# Fitting a nanobody to the acyl carrier protein MmaB

How does a binder cover a hydrophobic patch that is surrounded by charges? This site on MmaB, an acyl carrier protein from Mycobacterium marinum, mixes phenylalanine, valine and leucine side chains with serines, acids and arginines. Burying the nonpolar groups generally helps association, but a polar group that loses its water needs a new partner.

The target sequence is: MADPVRQRILLAVCDVLYIDETDLIDGDATDLRDLGLDSVRFVLLMKRLGVDRESELPSRLAENLSIEGWVSELSQSELESPT

The starting nanobody is: QLQLVETGGGLVKPGGSLRLSCVVSGFKINVYVMAWVRQAPGKELEWVSTIDGITGNTYYEDSVRGRFTISTDNAKNTLYLQMSSLKPEDTAVYYCARSDSLDGSDLGALDPWGQGTQVTVSS

Co-folded model of the target and the binder:
Amino acid sequence: MADPVRQRILLAVCDVLYIDETDLIDGDATDLRDLGLDSVRFVLLMKRLGVDRESELPSRLAENLSIEGWVSELSQSELESPT
Amino acid sequence: QLQLVETGGGLVKPGGSLRLSCVVSGFKINVYVMAWVRQAPGKELEWVSTIDGITGNTYYEDSVRGRFTISTDNAKNTLYLQMSSLKPEDTAVYYCARSDSLDGSDLGALDPWGQGTQVTVSS
């Protein structure tokens, strides 16, 4: 079964950055800045992922701007699942 | 709970310099677009400069390019505007704000923003 946290992050990233999974040349470790991530798109991703912009979580996500890093942080923080 | 506090304004002669500071609490500036905007008496709000916290890219309104420098100190969660070669037309209340755009195209979406600091450039 696919990891639902990873799937949410992957879908949001692909949609906001206009990429697909094949653009992730280092897989989940791909630096999203190489794929066009900036602060405007970071905020859009936080909104899609339900991340409170006034918490410490955005700063922790910025420590590793990759799907792998975000899966690690958001799995610990228990994302709200809006499915 | 969110608070942006601008300091460093004052009275300065034409050609002088000032450094504005904006201390932010309630969120970390290092992942956001942060902006300086200003409002002169009787005029509309005007975008001055932005910095992208993730890329480090900076952007300036044409009339201040080459005279003003935006920067951050992420350890102090503080935004700066170094102003030099000041002109009377730079007289305004200067605000720092969190922005959703890099170029001032959406001034109505600044949230939060501070109380402002007065800059007066006069002989």
């Amino acid at each position: 079964m696919a990891d639902p946290v990873r799937q949410r992050i992957l879908l949001a990233v692909c949609d906001v950055l206009y990429i697909d999974e094949t653009d992730l040349i280092d897989g989940d470790a791909t630096d999203l800045r190489d794929l066009g991530l900036d602060s405007v798109r970071f905020v859009l991703l936080m909104k899609r992922l339900g991340v409170d912009r006034e918490s410490e979580l955005p700063s922790r996500l910025a420590e590793n701007l990759s799907i792998e890093g975000w899966v690690s942080e958001l799995s610990q923080s228990e994302l709200e699942s809006p499915t | 709970q969110l608070q942006l506090v601008e300091t460093g304004g004052g009275l300065v002669k034409p050609g002088g310099s000032l450094r504005l500071s904006c201390v932010v609490s309630g969120f970390k500036i290092n992942v956001y677009v942060m902006a300086w905007v200003r409002q002169a008496p009787g005029k509309e709000l005007e975008w001055v400069s932005t910095i992208d916290g993730i890329t480090g890219n900076t952007y300036y309104e044409d009339s201040v390019r080459g005279r003003f420098t935006i920067s951050t100190d992420n350890a102090k969660n503080t935004l700066y505007l170094q102003m030099s070669s000041l002109k009377p037309e730079d007289t305004a209340v200067y605000y720092c704000a969190r922005s959703d755009s890099l170029d001032g195209s959406d001034l109505g979406a600044l949230d939060p923003w501070g109380q402002g600091t007065q800059v007066t450039v006069s002989s």

All structures and binding outcomes here come from a structure prediction model, and none is measured in an assay. Residues are numbered sequentially along each chain, not by an antibody scheme. Target residues are always marked as such, and all others belong to the nanobody.

In the starting model, Val31 in CDR1 and Asp52, Gly53 and Ile54 in CDR2 form hydrogen bonds with target Ser39, while Val31 and Ile54 also rest against target Phe42. In CDR3, Arg98 forms a salt bridge with target Glu54, and Leu102 touches target Val40. Each variant is built on and compared with the best design so far, called the template.

## 1. Asn30Asp + Tyr32Phe

Asn30Asp + Tyr32Phe, both in CDR1, is predicted to boost binding. Asn30 has no steady partner, whereas Asp30 forms a hydrogen bond with target Ser59. Phe32 keeps the tyrosine's contact with target Val43 and adds target Arg53. Nearby, Val31 gains a contact with target Pro58, and Ile54 with target Leu65.

A carboxylate is a good acceptor for a serine hydroxyl, and a ring without a hydroxyl may settle more easily along an arginine. Either mutation could be responsible, and both enter the template.

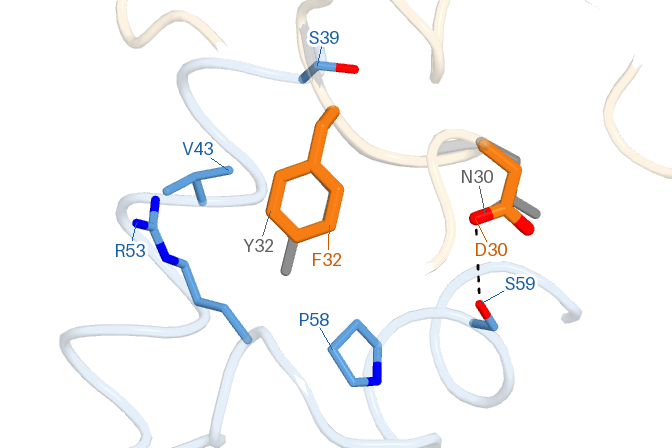
Tyr32Phe and Asn30Asp, with old side chains in gray, new ones in orange, and target residues including Val43, Arg53 and Ser59 in blue. Only one of the repeated predictions is pictured each time, with dashes for its possible hydrogen bonds; only those that persist from model to model count as bonds in the text.

## 2. Asp52Lys + Ile54Tyr + Asp100Tyr

Asp52Lys + Ile54Tyr + Asp100Tyr is predicted to impair binding severely, and the model cannot place the nanobody with confidence. Asp52 lies near the like charge of target Asp38, so lysine looks attractive on paper. However, Asp52 also bonds to the backbone and side chain of target Ser39, and lysine cannot accept hydrogen bonds. That loss is one possible cause, alongside the bulky new rings in CDR2 and CDR3.

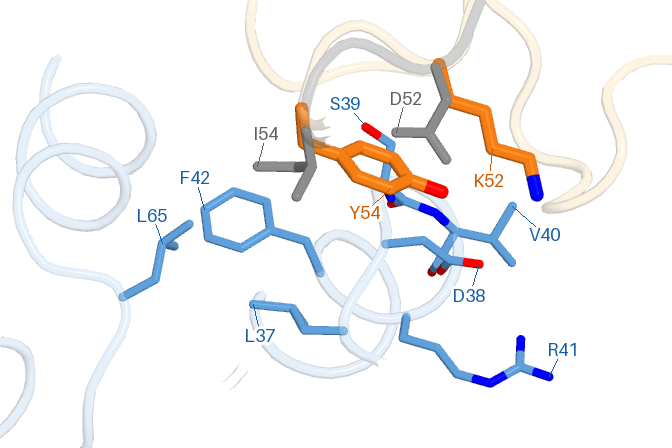
Ile54Tyr and Asp52Lys laid onto the template's pose, near target Asp38, Ser39 and Phe42.

## 3. Ile29Leu + Phe32His

Ile29Leu + Phe32His is predicted to be tolerated, finishing about level with the template, which is kept. Neither residue at position 29 makes a lasting contact with the target. The smaller, more polar His32 stays against target Arg53 but leaves target Val43, suggesting that this valine contact is dispensable.

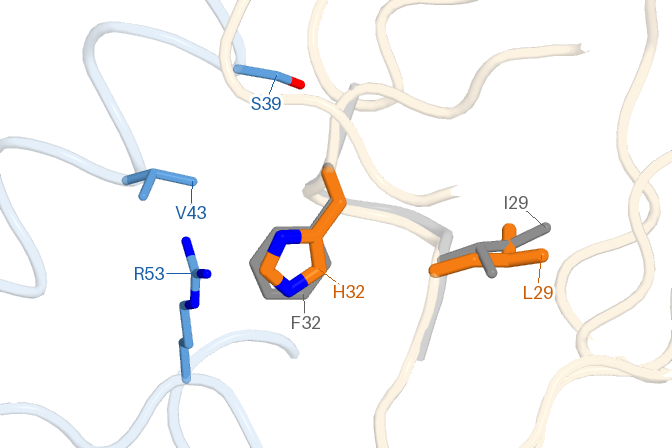
Phe32His and Ile29Leu, with target Ser39, Val43 and Arg53.

## 4. Val31Phe + Asp52Asn

Val31Phe + Asp52Asn comes out far behind in the prediction, with no reliable pose. In the template, Val31 fits against target Phe42 and Pro58, where a phenyl ring may lack room. Asn52 removes the charge near target Asp38, but it also swaps an acceptor oxygen for a donor group, which could disturb the bonds to target Ser39.

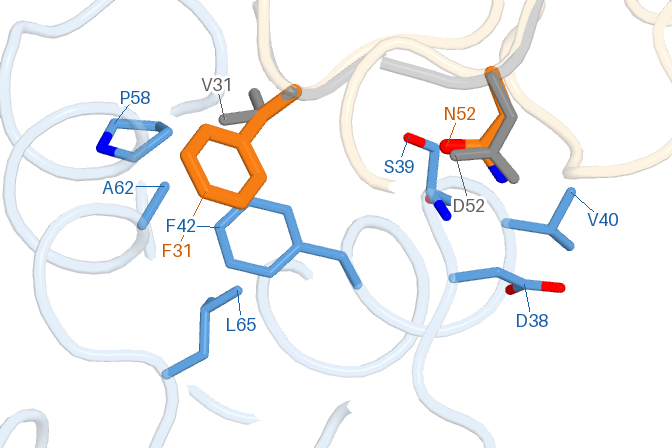
Val31Phe and Asp52Asn superimposed on the template's pose, beside target Asp38, Ser39, Phe42 and Pro58.

## 5. Val31Tyr + Ile54Ser

Val31Tyr + Ile54Ser is computed to be highly unfavorable, and its placement is uncertain. The template's Ile54 spans target Arg33, Asp38, Ser39, Phe42 and Leu65, a surface that a small polar serine could hardly cover. Tyr31 may meanwhile crowd target Phe42, so both side chains resting on that ring are altered at once.

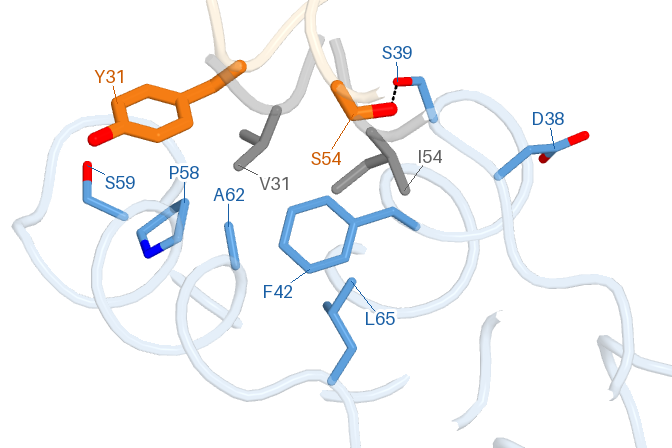
Ile54Ser and Val31Tyr, with target Ser39, Phe42, Pro58 and Leu65.

## 6. Lys28Leu + Val31Asn + Thr55Arg

Lys28Leu + Val31Asn + Thr55Arg is predicted to diminish binding sharply, leaving no trustworthy pose. In the template, Lys28 only grazes target Ser59, and Thr55 leans on target Asp38. An arginine could in principle pair with that acid, but no net benefit appears. Placing a polar Asn31 against target Phe42 and Pro58 is a plausible cost, though the three effects cannot be separated.

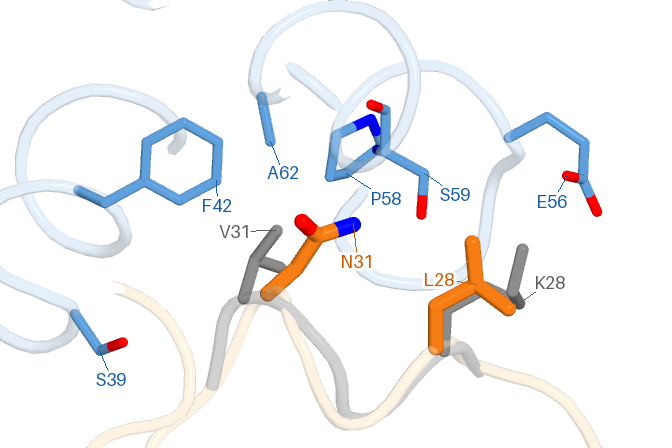
Val31Asn and Lys28Leu laid onto the template's pose, near target Phe42, Glu56, Pro58 and Ser59.

## 7. Val31Leu + Ile54Leu

Val31Leu + Ile54Leu is predicted to be very damaging. Leu31 keeps the valine's contacts, and Leu54 keeps its backbone hydrogen bond to target Ser39. However, Leu54 no longer reaches target Arg33 or Leu65, and Asp30 loses its bond to target Ser59.

Valine and isoleucine branch at the beta carbon, while leucine branches one carbon farther out. The result suggests that shape matters here as well as hydrophobicity, at one or both positions.

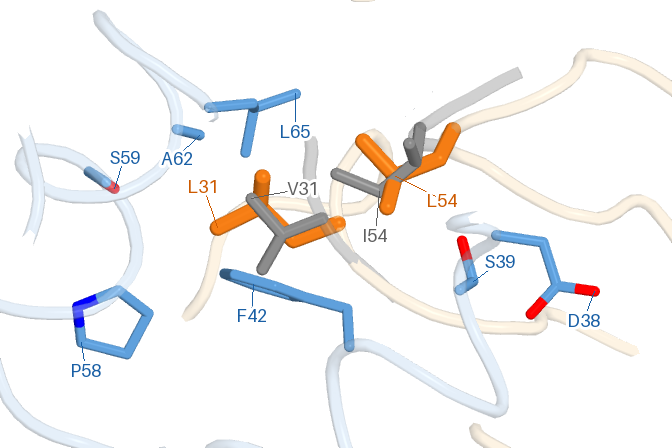
Ile54Leu and Val31Leu, with target Ser39, Phe42, Ser59 and Leu65.

## 8. Val33Asn + Asp52Arg + Ile54Trp

Val33Asn + Asp52Arg + Ile54Trp falls far behind in the prediction and yields no dependable complex. Val33 in CDR1 only brushes target Ser39 and Val40 in the template. The other two mutations put very large side chains where Asp52 and Ile54 closely surround target Ser39, so crowding and lost hydrogen bonds are likely explanations.

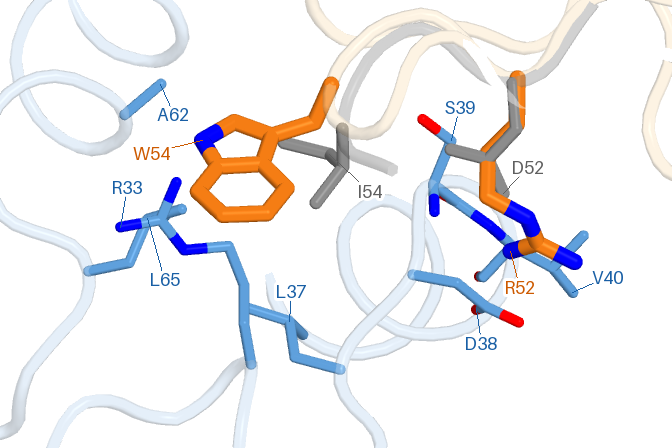
Ile54Trp and Asp52Arg overlaid on the template's pose, near target Arg33, Asp38, Ser39 and Leu65.

## 9. Val33Gln + Thr55Val

Val33Gln + Thr55Val is computed to be unfavorable. Gln33 remains in marginal contact with target Ser39 and Val40, and Val55 sits against target Asp38 as threonine does, so the contacts do not explain the decline. One possibility is that a methyl group is a poorer neighbor for the acid than threonine's hydroxyl.

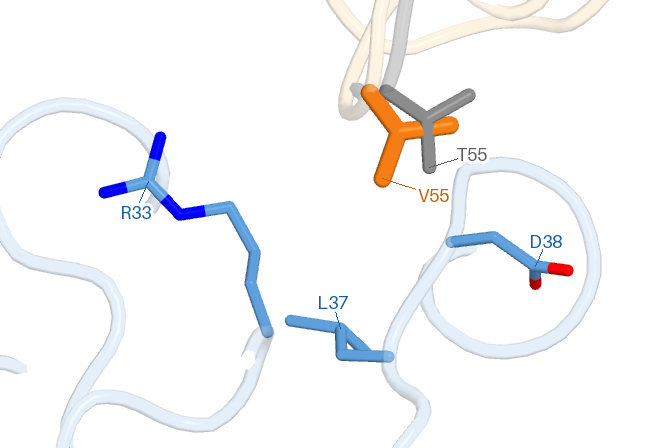
Thr55Val, with target Arg33, Leu37 and Asp38.

## 10. Asp52His + Asp100Trp

Asp52His + Asp100Trp is predicted to impair binding greatly, and the model finds no convincing arrangement. A histidine ring probably cannot reproduce the compact carboxylate's bonds to target Ser39. Asp100 lies just within reach of target Val40 and Arg53, so tryptophan also adds bulk and removes a negative charge near a positive one.

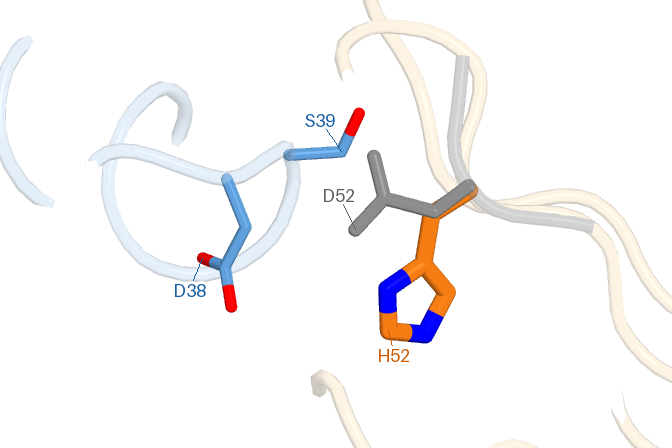
Asp52His laid onto the template's pose, beside target Asp38 and Ser39.

## 11. Val31Met + Ile54Asn

Val31Met + Ile54Asn is computed to be strongly unfavorable, with a pose too uncertain to interpret. Methionine is nonpolar but longer and more flexible than valine. Asparagine is close to isoleucine in size, yet would offer an amide to target Phe42 and Leu65. Either could spoil the fit to this hydrophobic patch.

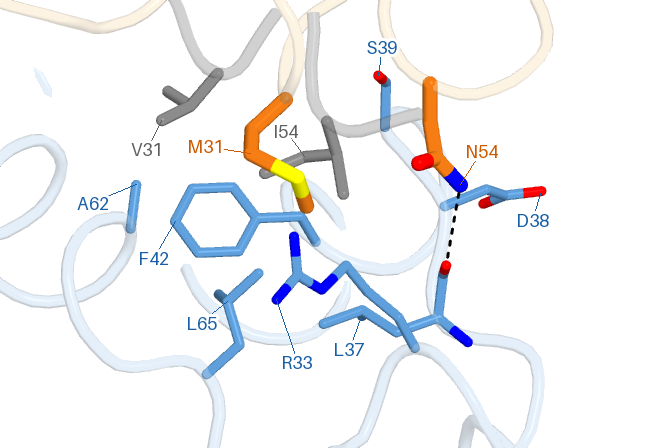
Ile54Asn and Val31Met, with target Ser39, Phe42, Ala62 and Leu65.

## 12. Ile54Ser + Asp100Trp

Ile54Ser + Asp100Trp is predicted to diminish binding markedly, and no confident placement emerges. Ser54 appears here with Val31 intact, which fits the idea that the broad packing of Ile54 is important. Trp100 could also be harmful near target Arg53, so the serine cannot take all the blame.

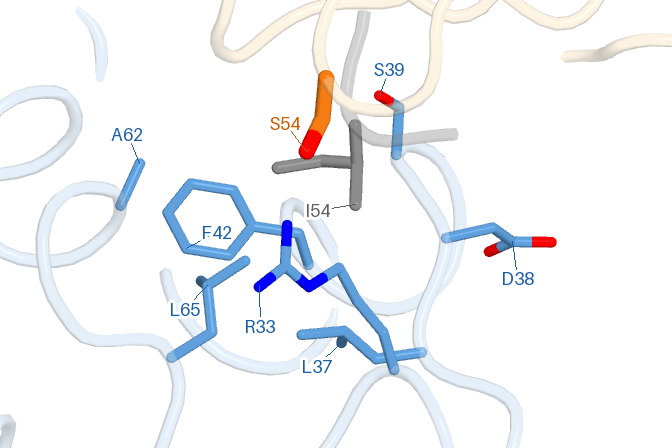
Ile54Ser superimposed on the template's pose, near target Arg33, Ser39, Phe42 and Leu65.

## 13. Phe32His + Ser105Ala

Phe32His + Ser105Ala comes out ahead in the prediction and becomes the template. His32 again retains target Arg53 and gives up target Val43, while position 105 in CDR3 has no stable target contact before or after. These contacts offer no reason for the gain. Since histidine paired with Ile29Leu is neutral, Ala105 may help through loop conformation, but it is never tested alone.

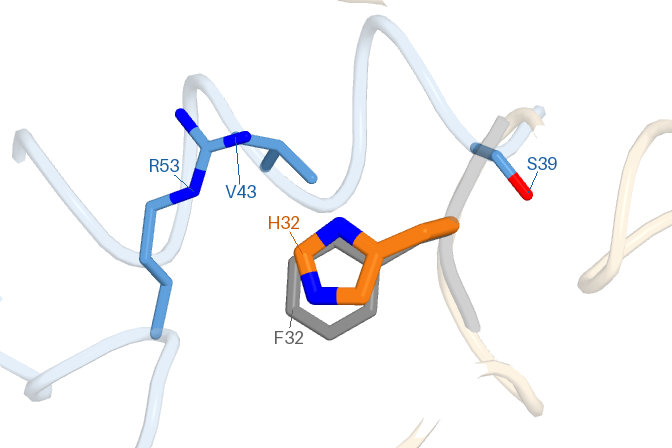
Phe32His, with target Ser39, Val43 and Arg53.

## 14. His32Phe + Gly53Asn + Gly104Pro

His32Phe + Gly53Asn + Gly104Pro is predicted to improve binding. Phe32 recovers the contact with target Val43, Asn53 preserves glycine's backbone hydrogen bond to target Ser39, and Pro104, like the glycine before it, has no steady partner. Lys28 and Asp30 both gain packing against target Ser59.

Replacing glycines can restrict a loop and lower the entropic cost of binding, which may happen here in CDR2 or CDR3. No single mutation can be credited, and all three join Asp30 and Ala105 in the template.

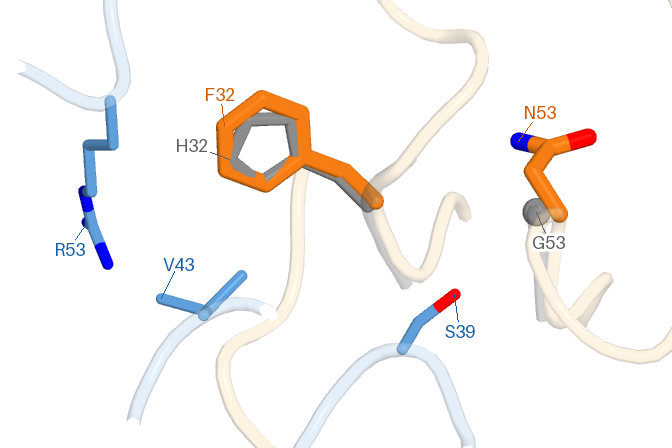
His32Phe and Gly53Asn, with target Ser39, Val43 and Arg53.

## 15. Lys28Ser + Leu102Phe

Lys28Ser + Leu102Phe comes out behind in the prediction. In the current template, Lys28 forms a salt bridge with target Glu56. Ser28 trades this for a hydrogen bond to target Ser59, and Asp30 loses its packing on that serine. Phe102 keeps target Val40 and extends to target Asp38. The lost ion pair may outweigh these additions, or the ring may be an unsuitable neighbor for the acid.

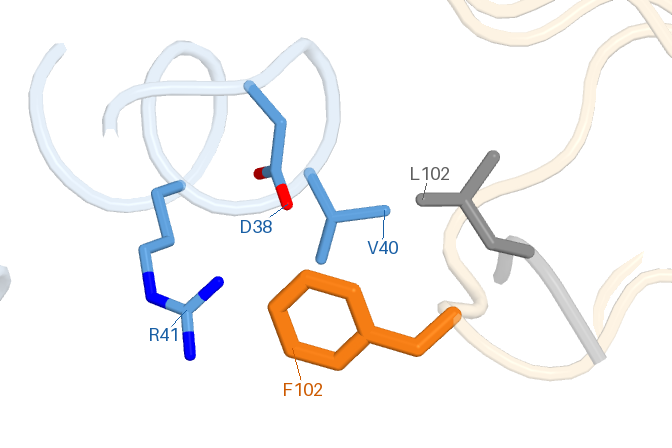
Leu102Phe, with target Asp38, Val40 and Arg41.

## 16. Gly26Lys + Asp52Lys

Gly26Lys + Asp52Lys is predicted to be severely damaging, and the complex cannot be modelled reliably. Each lysine replaces a residue near an acid: Gly26 in CDR1 skims target Glu54, and Asp52 neighbors target Asp38. Complementary charge apparently does not suffice, perhaps because the hydrogen bonds from Asp52 to target Ser39 are worth more.

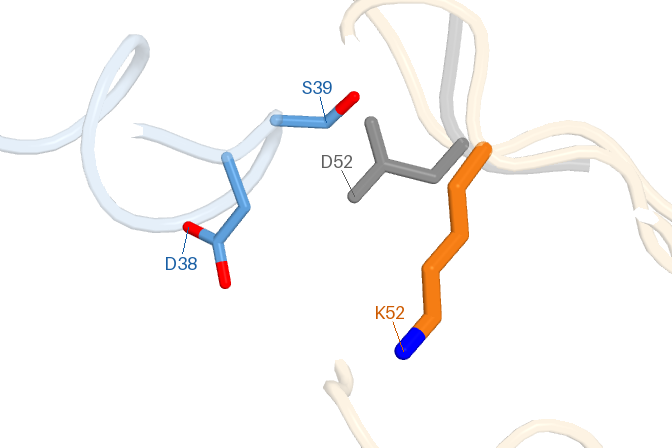
Asp52Lys, with target Asp38 and Ser39.

## 17. Asn53Ile + Asp100Trp

Asn53Ile + Asp100Trp is computed to be very unfavorable. Ile53 retains the backbone bond to target Ser39. Asp100, which in this template forms a salt bridge with target Arg53, gives way to a tryptophan lying against target Val43 and Arg53. Arg98 is also no longer close to the like charge of that arginine.

The new packing and reduced repulsion may fail to repay the lost salt bridge. A beta-branched Ile53 could also strain the CDR2 turn.

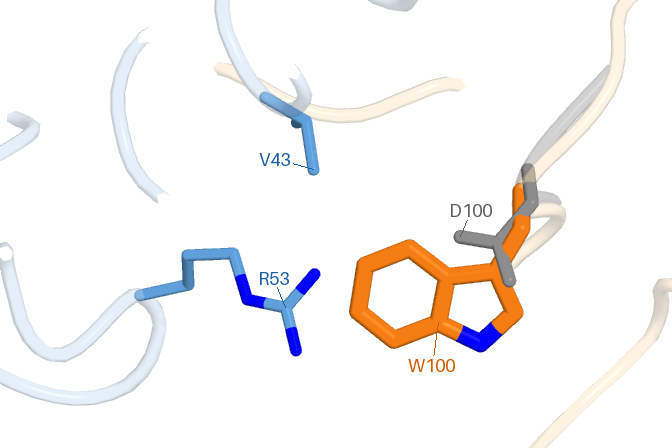
Asp100Trp, with target Val43 and Arg53.

## 18. Phe27Tyr + Asp52Thr

Phe27Tyr + Asp52Thr ends far behind in the prediction, without a credible pose. Phe27 in CDR1 rests on target Glu54 in the template, and tyrosine adds a hydroxyl that needs accommodating. Thr52 is the stronger suspect, since it removes the carboxylate at target Ser39 and every variant lacking Asp52 fares much worse.

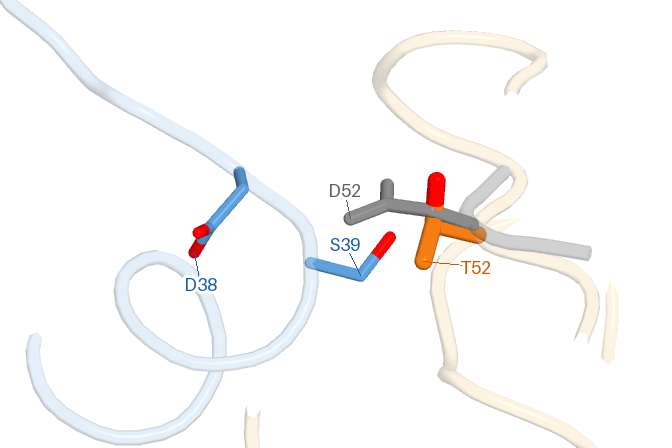
Asp52Thr, with target Asp38 and Ser39.

## The resulting design

Variant 14 is the best overall. It carries Asn30Asp + Tyr32Phe + Gly53Asn + Gly104Pro + Ser105Ala, comes out far ahead of the starting nanobody in the prediction, and has a confidently modelled interface.

Its sequence is: QLQLVETGGGLVKPGGSLRLSCVVSGFKIDVFVMAWVRQAPGKELEWVSTIDNITGNTYYEDSVRGRFTISTDNAKNTLYLQMSSLKPEDTAVYYCARSDSLDPADLGALDPWGQGTQVTVSS

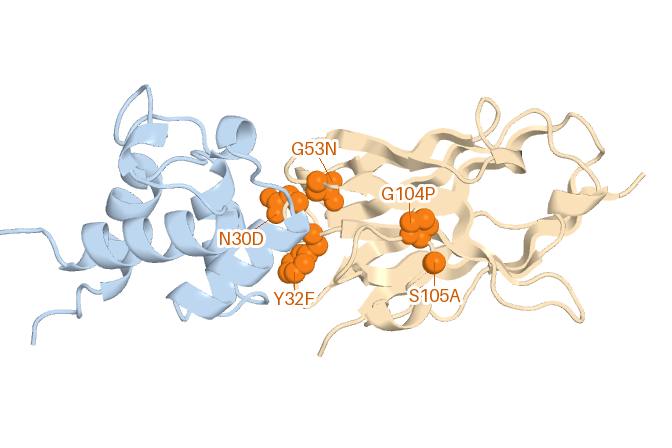
The whole final complex, with the target in pale blue, the nanobody in pale orange, and side chains that differ from the start as orange spheres.

## What MmaB wants from a binder

The predictions favor a closely fitted core around target Ser39 and Phe42. Asp52 supplies a short hydrogen bond acceptor, the backbones of residues 31, 53 and 54 add further bonds, and beta-branched Val31 and Ile54 cover the nonpolar surface. Every variant that alters position 31, 52 or 54 is computed to be much worse, although each carries more than one mutation.

Around this core, the favored design pairs Lys28 with target Glu56, Arg98 with target Glu54, and Asp100 with target Arg53. It offers Asp30 to target Ser59, Thr55 to target Asp38, and Leu102 to target Val40. Position 32 accepts either phenylalanine or histidine against target Arg53.

The predictions argue against bulky or polar replacements at 31 and 54, against reversing the charge at 52 simply because an acid is nearby, and against trading salt bridges for extra packing. The predicted gains come from variants that keep the core side chains while adjusting their neighbors and loop positions that make no steady contact with the target.